# Tuning a helical minibinder against a DUF968 protein

The target, a DUF968 domain-containing protein from Hyphomicrobiales: MGFAVNRPSTAFSLSPTDRKRPAKKDADYLKWLHELPCVVTGVRPVDPAHVSYADPRYGKRERGKSEKADDRWAVPLCRAEHDKQHSMDERAYWQSVGIDPLQVALAIYGVKGDNTMAEIIIRNARQKP

The starting binder, 89 residues long: DPEEARIARFKRIMRPIMPVYIDQFRKVLRSLFDERFQERIEESARELLRKFERILEEYIGDFDKGFDALAEEFRESLREAVRRLRAAQ

Computed backbone of the complex, before any changes:
Amino acid sequence: MGFAVNRPSTAFSLSPTDRKRPAKKDADYLKWLHELPCVVTGVRPVDPAHVSYADPRYGKRERGKSEKADDRWAVPLCRAEHDKQHSMDERAYWQSVGIDPLQVALAIYGVKGDNTMAEIIIRNARQKP
Amino acid sequence: DPEEARIARFKRIMRPIMPVYIDQFRKVLRSLFDERFQERIEESARELLRKFERILEEYIGDFDKGFDALAEEFRESLREAVRRLRAAQ
Repeated sequence: MGFAVNRPSTAFSLSPTDRKRPAKKDADYLKWLHELPCVVTGVRPVDPAHVSYADPRYGKRERGKSEKADDRWAVPLCRAEHDKQHSMDERAYWQSVGIDPLQVALAIYGVKGDNTMAEIIIRNARQKP
Repeated sequence: DPEEARIARFKRIMRPIMPVYIDQFRKVLRSLFDERFQERIEESARELLRKFERILEEYIGDFDKGFDALAEEFRESLREAVRRLRAAQ
């Protein structure tokens, strides 16, 4: 009588980016974004705005209009800008305001929980290079 | 070779993230400290880049852990750099 031996599956470590997968959640991050100013206008209050379009640089796949991106790709937008973004093509919106939201999301997610650093990152994103 | 392709894709995805974080690291520190600190800021940025290279080697092939490790290191290195530079003012 012996013990069964379970083999670890390598399927979980293979490349999942070529497969459709559920969006990854980070509810604490989204809650925290409400404490920050709008990345475009600097005003409050804001809601999280997920960036849906693809960027192969980060292995980010395009998500449909009814399908949210991973929570880490959300940035804070005030209501007026969030409504404006929803009323037009998403890439065209971000191009019109002169902000790369994916680079901002990477940086803000990197400092999640640190309002001082996030506010500096947002202020810098709003300034011309 | 599926493993080789996975490793190549990992590097392709992760390497472009590093300069985004390095650029943000510089911008934050330049917002907080004047031009007297530029050499120290660049030294800290090079130190962060070396830490990023070690993270890529440590987490090769593990996209989610690699992403999280880069983010955590960015945050910790940024906080430490601010602390060090404030002490030197």

The site combines a largely nonpolar helical surface on the target, including L106, A107, V111, M117, I120 and I121, with loops carrying K24, R57, Y58, R72 and D114. The binder meets it with helices 1 and 3.

All structures and outcomes here come from computation, with no experiment behind them. Each step mutates the best design so far, called the parent, and is compared with it. Mutation names always refer to the binder.

## Step 1: F67R

What happens when arginine replaces a phenylalanine in helix 3?

Result: F67R is predicted to be severely damaging. F67 rests against target R72, whereas the arginine finds no lasting partner and the binder sits differently. Repulsion between the two positive side chains is a plausible cause. The starting design remains the parent.

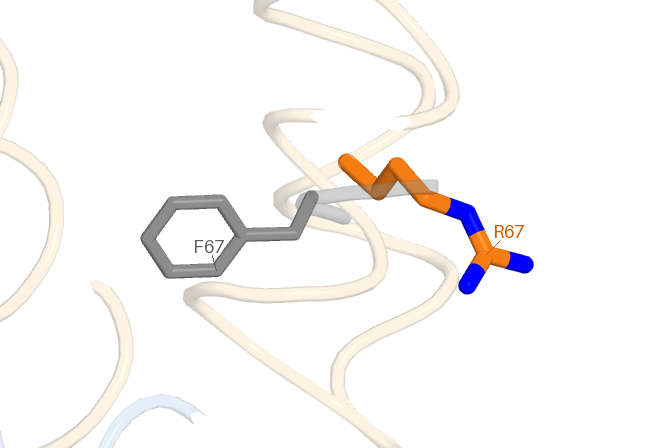
F67R, with the old binder laid onto the new pose, the old side chain gray and the new one orange; target residues are blue in these close-ups, but none is near enough to draw here. The close-ups each come from a single predicted structure, whose polar contacts are dashed; the discussion ignores those that don't recur across predictions.

## Step 2: R9E

How does a charge reversal early in helix 1 fare?

Result: R9E is predicted to be tolerated. R9 only grazes target T17, while the glutamate lies against target S15, and binder R12 gains a hydrogen bond to the backbone of target P56. These contacts bring no net benefit, so the parent stays.

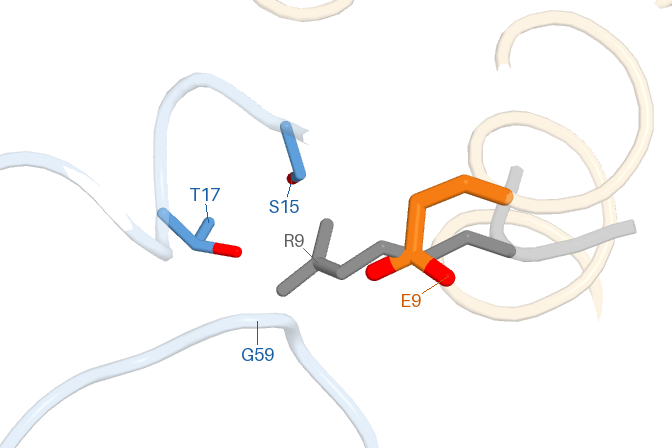
R9E with target S15, T17 and G59.

## Step 3: L32I

Does the branching of this helix 1 side chain matter?

Result: The calculation has no real preference, and L32I is left behind. Leucine and isoleucine both sit against target I120, which suggests that either nonpolar shape can cover it.

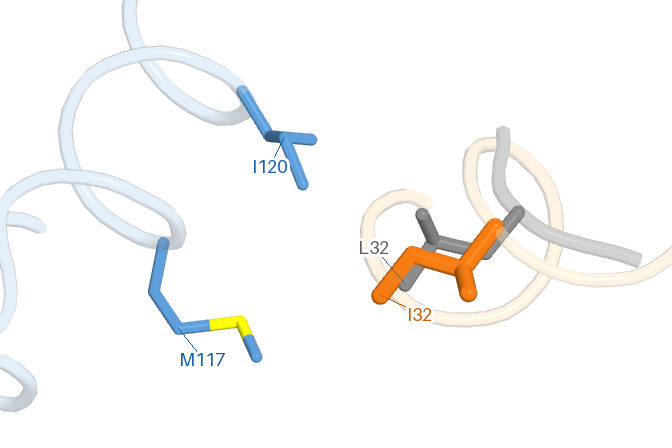
L32I with target M117 and I120.

## Step 4: F67L

What about leucine at position 67?

Result: F67L is predicted to bind more tightly and becomes the parent. Leucine keeps the contact with target R72 while the pose adjusts: binder L32 reaches target M117, and binder R75 leaves target V111. A smaller uncharged side chain may let the helices settle more comfortably.

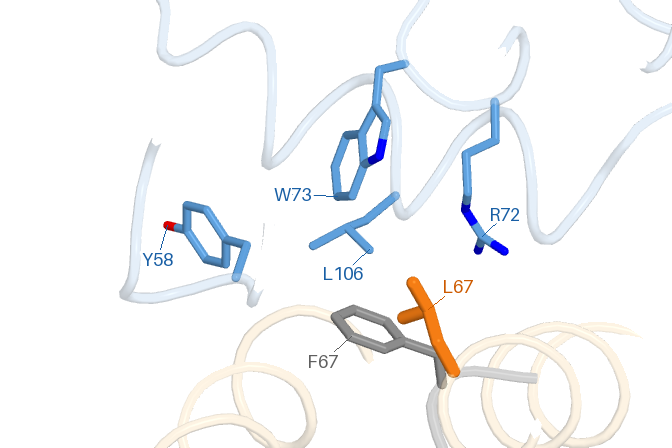
F67L with target Y58, R72, W73 and L106.

## Step 5: E3N and D68N

What if acids in helices 1 and 3 both become asparagine?

Result: The pair is predicted to be neutral and is not kept. Position 3 makes no stable contact either way. D68's salt bridge to target R72 becomes a hydrogen bond, and the pose moves, so a negative charge at 68 appears optional.

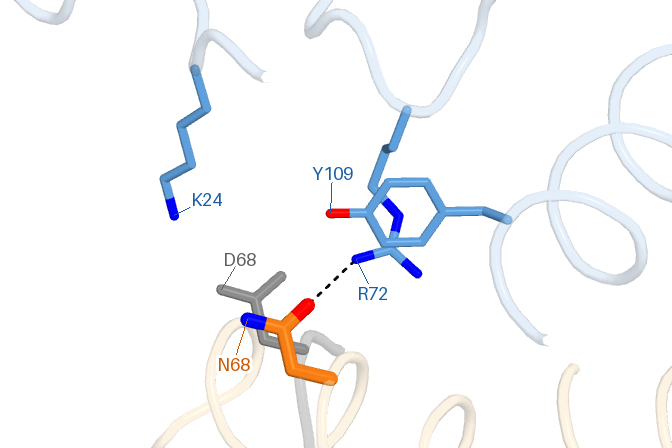
D68N with target K24, R72 and Y109.

## Step 6: R6T and D64T

How does threonine do at position 6 in helix 1 and position 64 in helix 3?

Result: This design is predicted to bind more weakly and is dropped. Neither residue at position 6 engages the target. D64, however, forms salt bridges with target R21 and K24, while threonine merely brushes target F12 and K24. Losing that charge pairing is the likelier explanation, though neither mutation is tested alone.

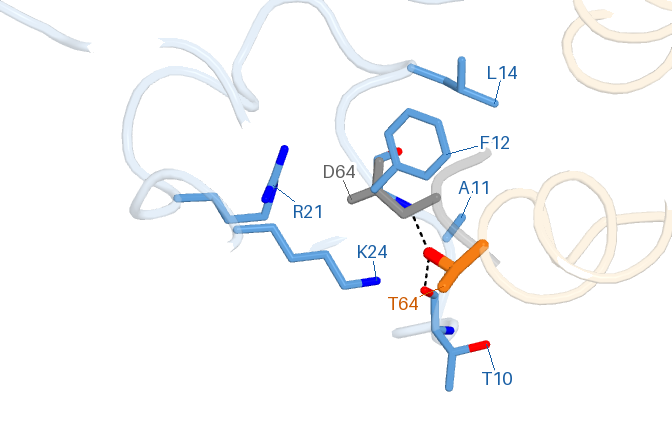
D64T with nearby target residues, including F12, R21 and K24.

## Step 7: D68E

Does a longer acid at position 68 make a difference?

Result: Predicted binding is about the same. Glutamate keeps the salt bridge to target R72 and also touches and hydrogen-bonds to target Y109. Elsewhere, binder R75 regains target V111, and binder R79 pairs with target D114. More contacts need not mean a better design, and the parent keeps D68.

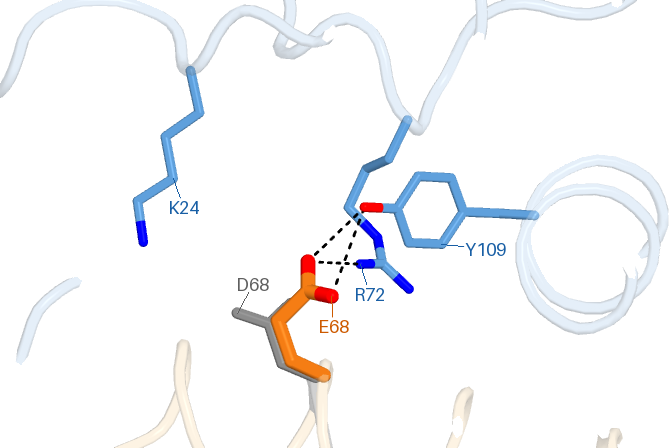
D68E with target K24, R72 and Y109.

## Step 8: I60L

What does this swap do in the loop before helix 3?

Result: I60L is predicted to be tolerated, without displacing the parent. Neither side chain holds on to the target. Binder I13 picks up target Y58, with no apparent effect on the outcome.

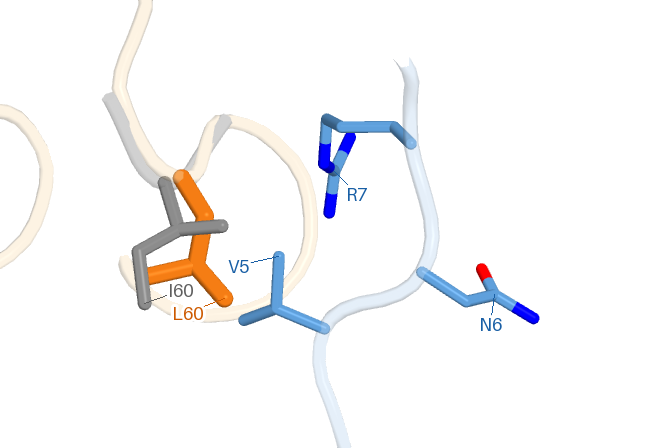
I60L with target V5, N6 and R7.

## Step 9: V28Q

How does glutamine fare in place of this helix 1 valine?

Result: V28Q is far less likely to bind, by the model, and is discarded. V28 nestles against target I120 and I121. With glutamine, the binder cannot be placed reliably, so its new contacts are unknown. A longer, polar side chain probably suits this greasy patch poorly, since burying an amide without hydrogen-bond partners is costly.

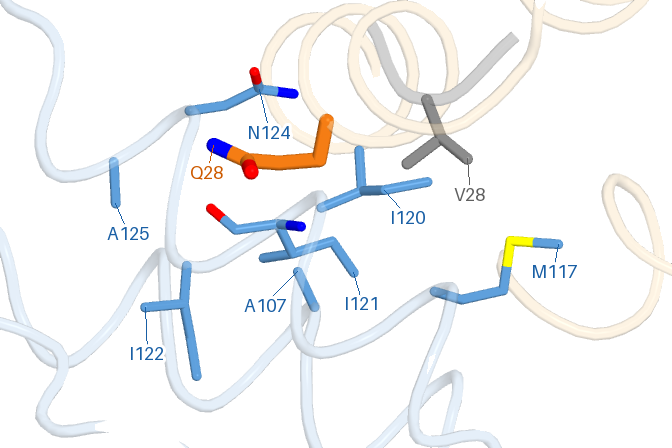
V28Q laid onto the earlier design's pose, with target residues including M117, I120, I121 and N124.

## Step 10: E58S

What follows from trimming a helix 2 glutamate to serine?

Result: The calculation is indifferent to E58S, and the parent stands. Binder position 58 has no persistent target partner before or after, although the pose moves and binder R75 gains a hydrogen bond to the backbone of target G110.

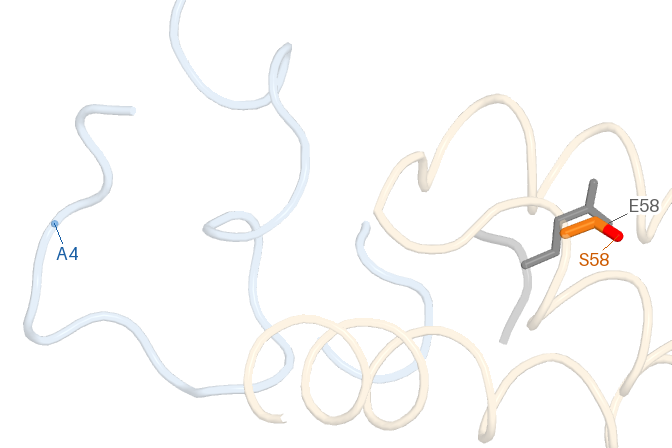
E58S with target A4.

## Step 11: P2D

Does it matter if the proline at the start of helix 1 becomes aspartate?

Result: P2D leaves predicted binding essentially unchanged and is not adopted. The binder repositions, but neither residue forms a lasting contact with the target.

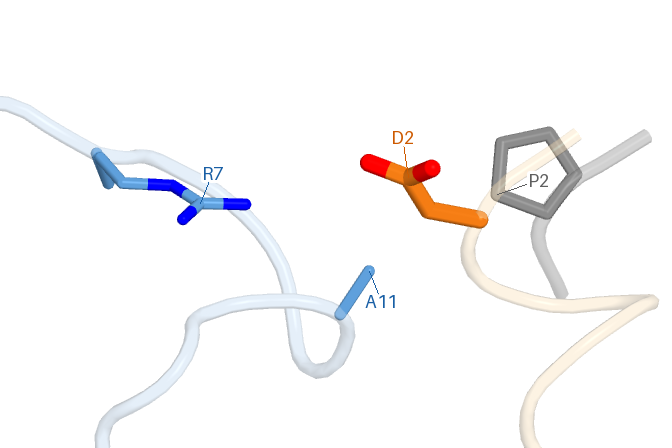
P2D with target R7 and A11.

## Step 12: E3Q and E57Q

What if glutamates in helices 1 and 2 lose their charge?

Result: Together the mutations are predicted to be tolerated, and the parent is retained. Neither binder position grips the target as an acid or an amide, consistent with the lack of effect.

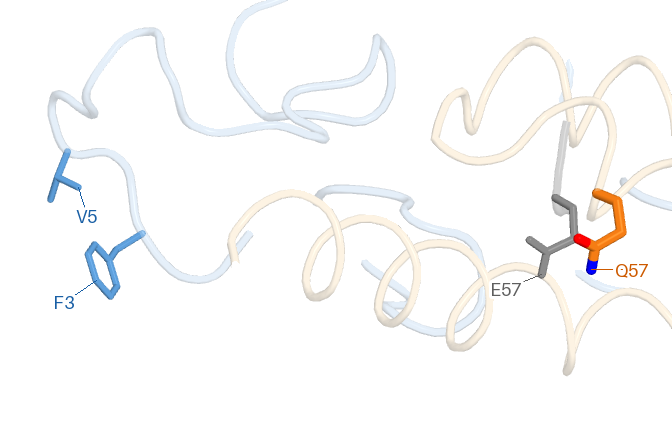
E57Q with target F3 and V5.

## Step 13: V20F

How does an aromatic ring do in the middle of helix 1?

Result: V20F is disfavored by the calculation and set aside. In this parent V20 touches target Q103, and phenylalanine extends that to target L106 and A107. Binder I13 and R75 gain target Y58 and V111, respectively, but binder I17 loses target L106. The ring may crowd its neighbor out of a spot better served by a compact side chain.

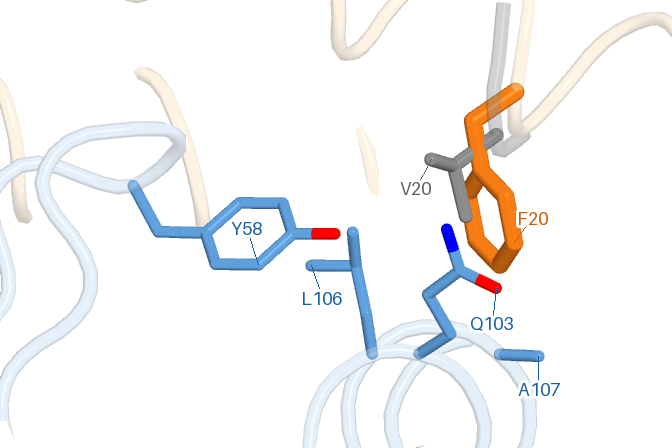
V20F with target Y58, Q103, L106 and A107.

## Step 14: G61H and A71T

What comes of enlarging a loop glycine and a helix 3 alanine?

Result: The model rates the pair about level with the parent, which stays. Position 61 remains uninvolved. A71 only skims target R72, Y109 and G110, whereas threonine hydrogen-bonds to R72 and leans on Y109. Binder Y21 also bonds to target R72, but binder F74 loses target V111, so gains and losses may cancel.

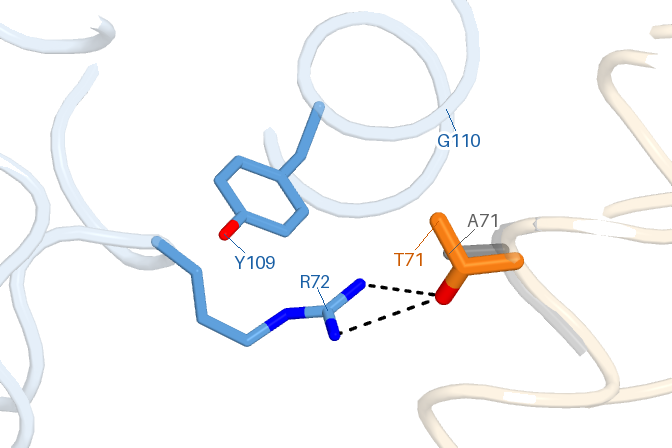
A71T with target R72, Y109 and G110.

## Step 15: P16S and E57R

What about serine for a helix 1 proline, together with a charge reversal in helix 2?

Result: The combination is predicted to be advantageous, and both mutations join F67L in the new parent. P16 hardly reaches target R57, while serine sits against it, and binder I13 gains target Y58. The binder's own position 57 has no stable contact before or after. Removing a proline may relax helix 1 against this target loop, but the benefit cannot be assigned to either mutation alone.

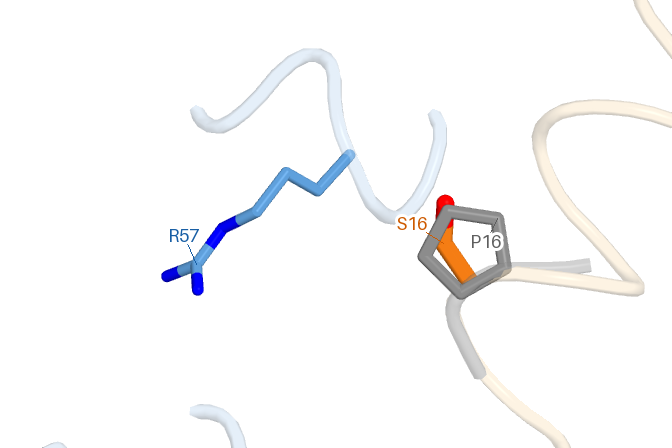
P16S with target R57.

## Step 16: L67M

How does methionine compare with leucine at position 67?

Result: L67M is predicted to bind about as well, so leucine stays. Both lie against target R72, suggesting that a flexible, uncharged chain can do the same job.

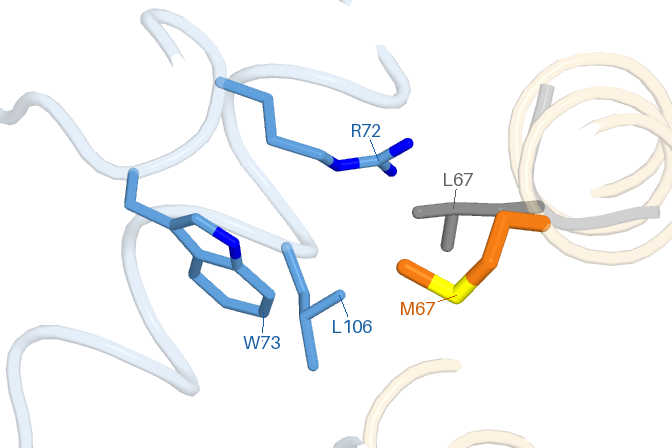
L67M with target R72, W73 and L106.

## Step 17: S16D and I17Q

What happens with aspartate and glutamine side by side in helix 1?

Result: The double mutant is less likely to bind, by the model, and is not carried forward. Position 16 still meets target R57, and position 17 still meets target Y58 and L106. But the pose changes: binder V20 leaves target Y58, binder Y21 loses its hydrogen bond to the target L106 backbone, and binder L67 leaves target R72. Glutamine may be too polar for isoleucine's hydrophobic surroundings, although the aspartate could also contribute.

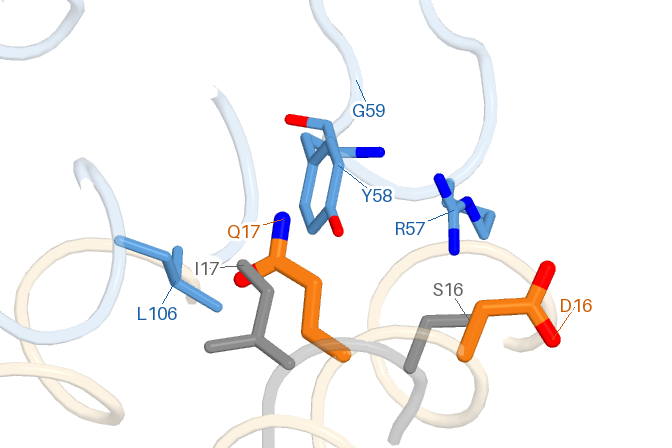
S16D and I17Q with target R57, Y58, G59 and L106.

## Step 18: E3R and L67P

How do arginine at position 3 and proline at position 67 fare?

Result: The pair is predicted to be tolerated, and the parent is unchanged. Position 3 still has no firm partner, and proline gives up the contact with target R72. Binder S16 gains target Y58, while binder F74 loses target A107. The contact at 67 thus seems dispensable, hinting that arginine's problem there is its charge or size.

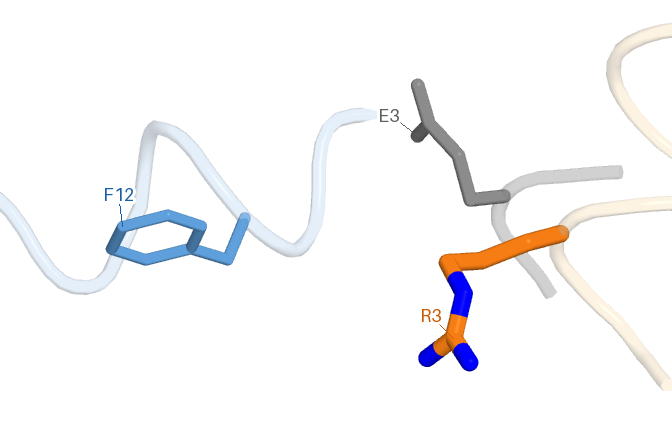
E3R with target F12.

## Step 19: R9Y and D68E

What does tyrosine at position 9 do alongside glutamate at 68?

Result: The calculation favors neither this design nor the parent, so the parent stays. R9, which in this parent forms a salt bridge with target D18, gives way to a tyrosine against target F12. Position 68 trades its salt bridge with target R72 for packing and a hydrogen bond with target Y109, and binder F74 loses target A107. Neither salt bridge appears essential.

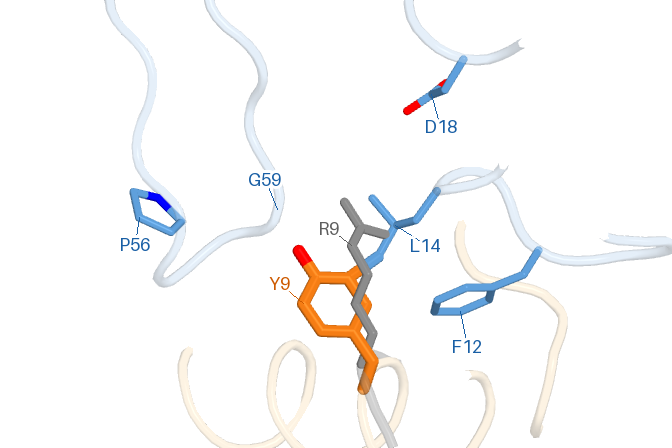
R9Y with target F12, L14, D18, P56 and G59.

## The final design

The best design is the one from step 15, carrying P16S, E57R and F67L: DPEEARIARFKRIMRSIMPVYIDQFRKVLRSLFDERFQERIEESARELLRKFERILREYIGDFDKGLDALAEEFRESLREAVRRLRAAQ

It is predicted to bind much more tightly than the starting design, and the model is confident in its interface.

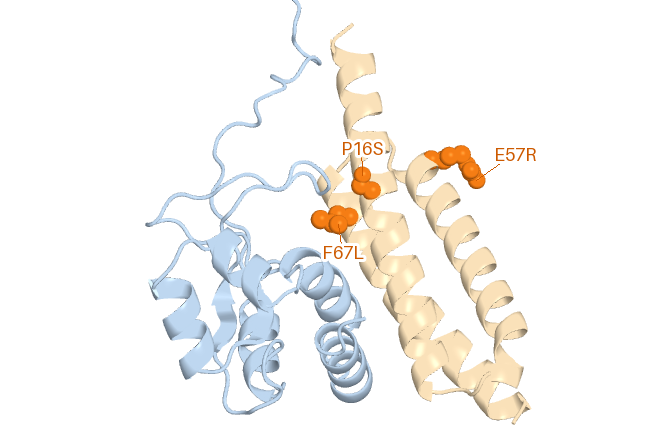
The final complex, with the target pale blue, the binder pale orange and the side chains that differ from the start as orange spheres.

## What this target wants

The predictions favor a nonpolar stripe along binder helix 1. I13, I17 and V20 cover target Y58, with the latter two also reaching L106, while V28 and L32 cover the target patch of M117, I120 and I121. Valine is preferred to phenylalanine at 20 and strongly preferred to glutamine at 28, whereas 32 accepts leucine or isoleucine. Serine at 16 is favored in combination with arginine at binder position 57.

On binder helix 3, F74 and L78 extend the nonpolar surface over target A107, G110, V111 and M117. Hydrogen bonds from binder Y21 to the target L106 backbone and from binder S31 to target N124, plus the salt bridge from binder R79 to target D114, round out the modelled interface. None of these binder positions is mutated here, so their importance is untested.

Near target R72, the predictions favor an uncharged side chain such as leucine or methionine at binder position 67, with an acid or amide at 68. Aspartate at 64, opposite target K24, looks worth keeping. Above all, the calculations argue against arginine at 67 and glutamine at 28, and also against a bulky ring at 20 and the polar pair of D16 and Q17.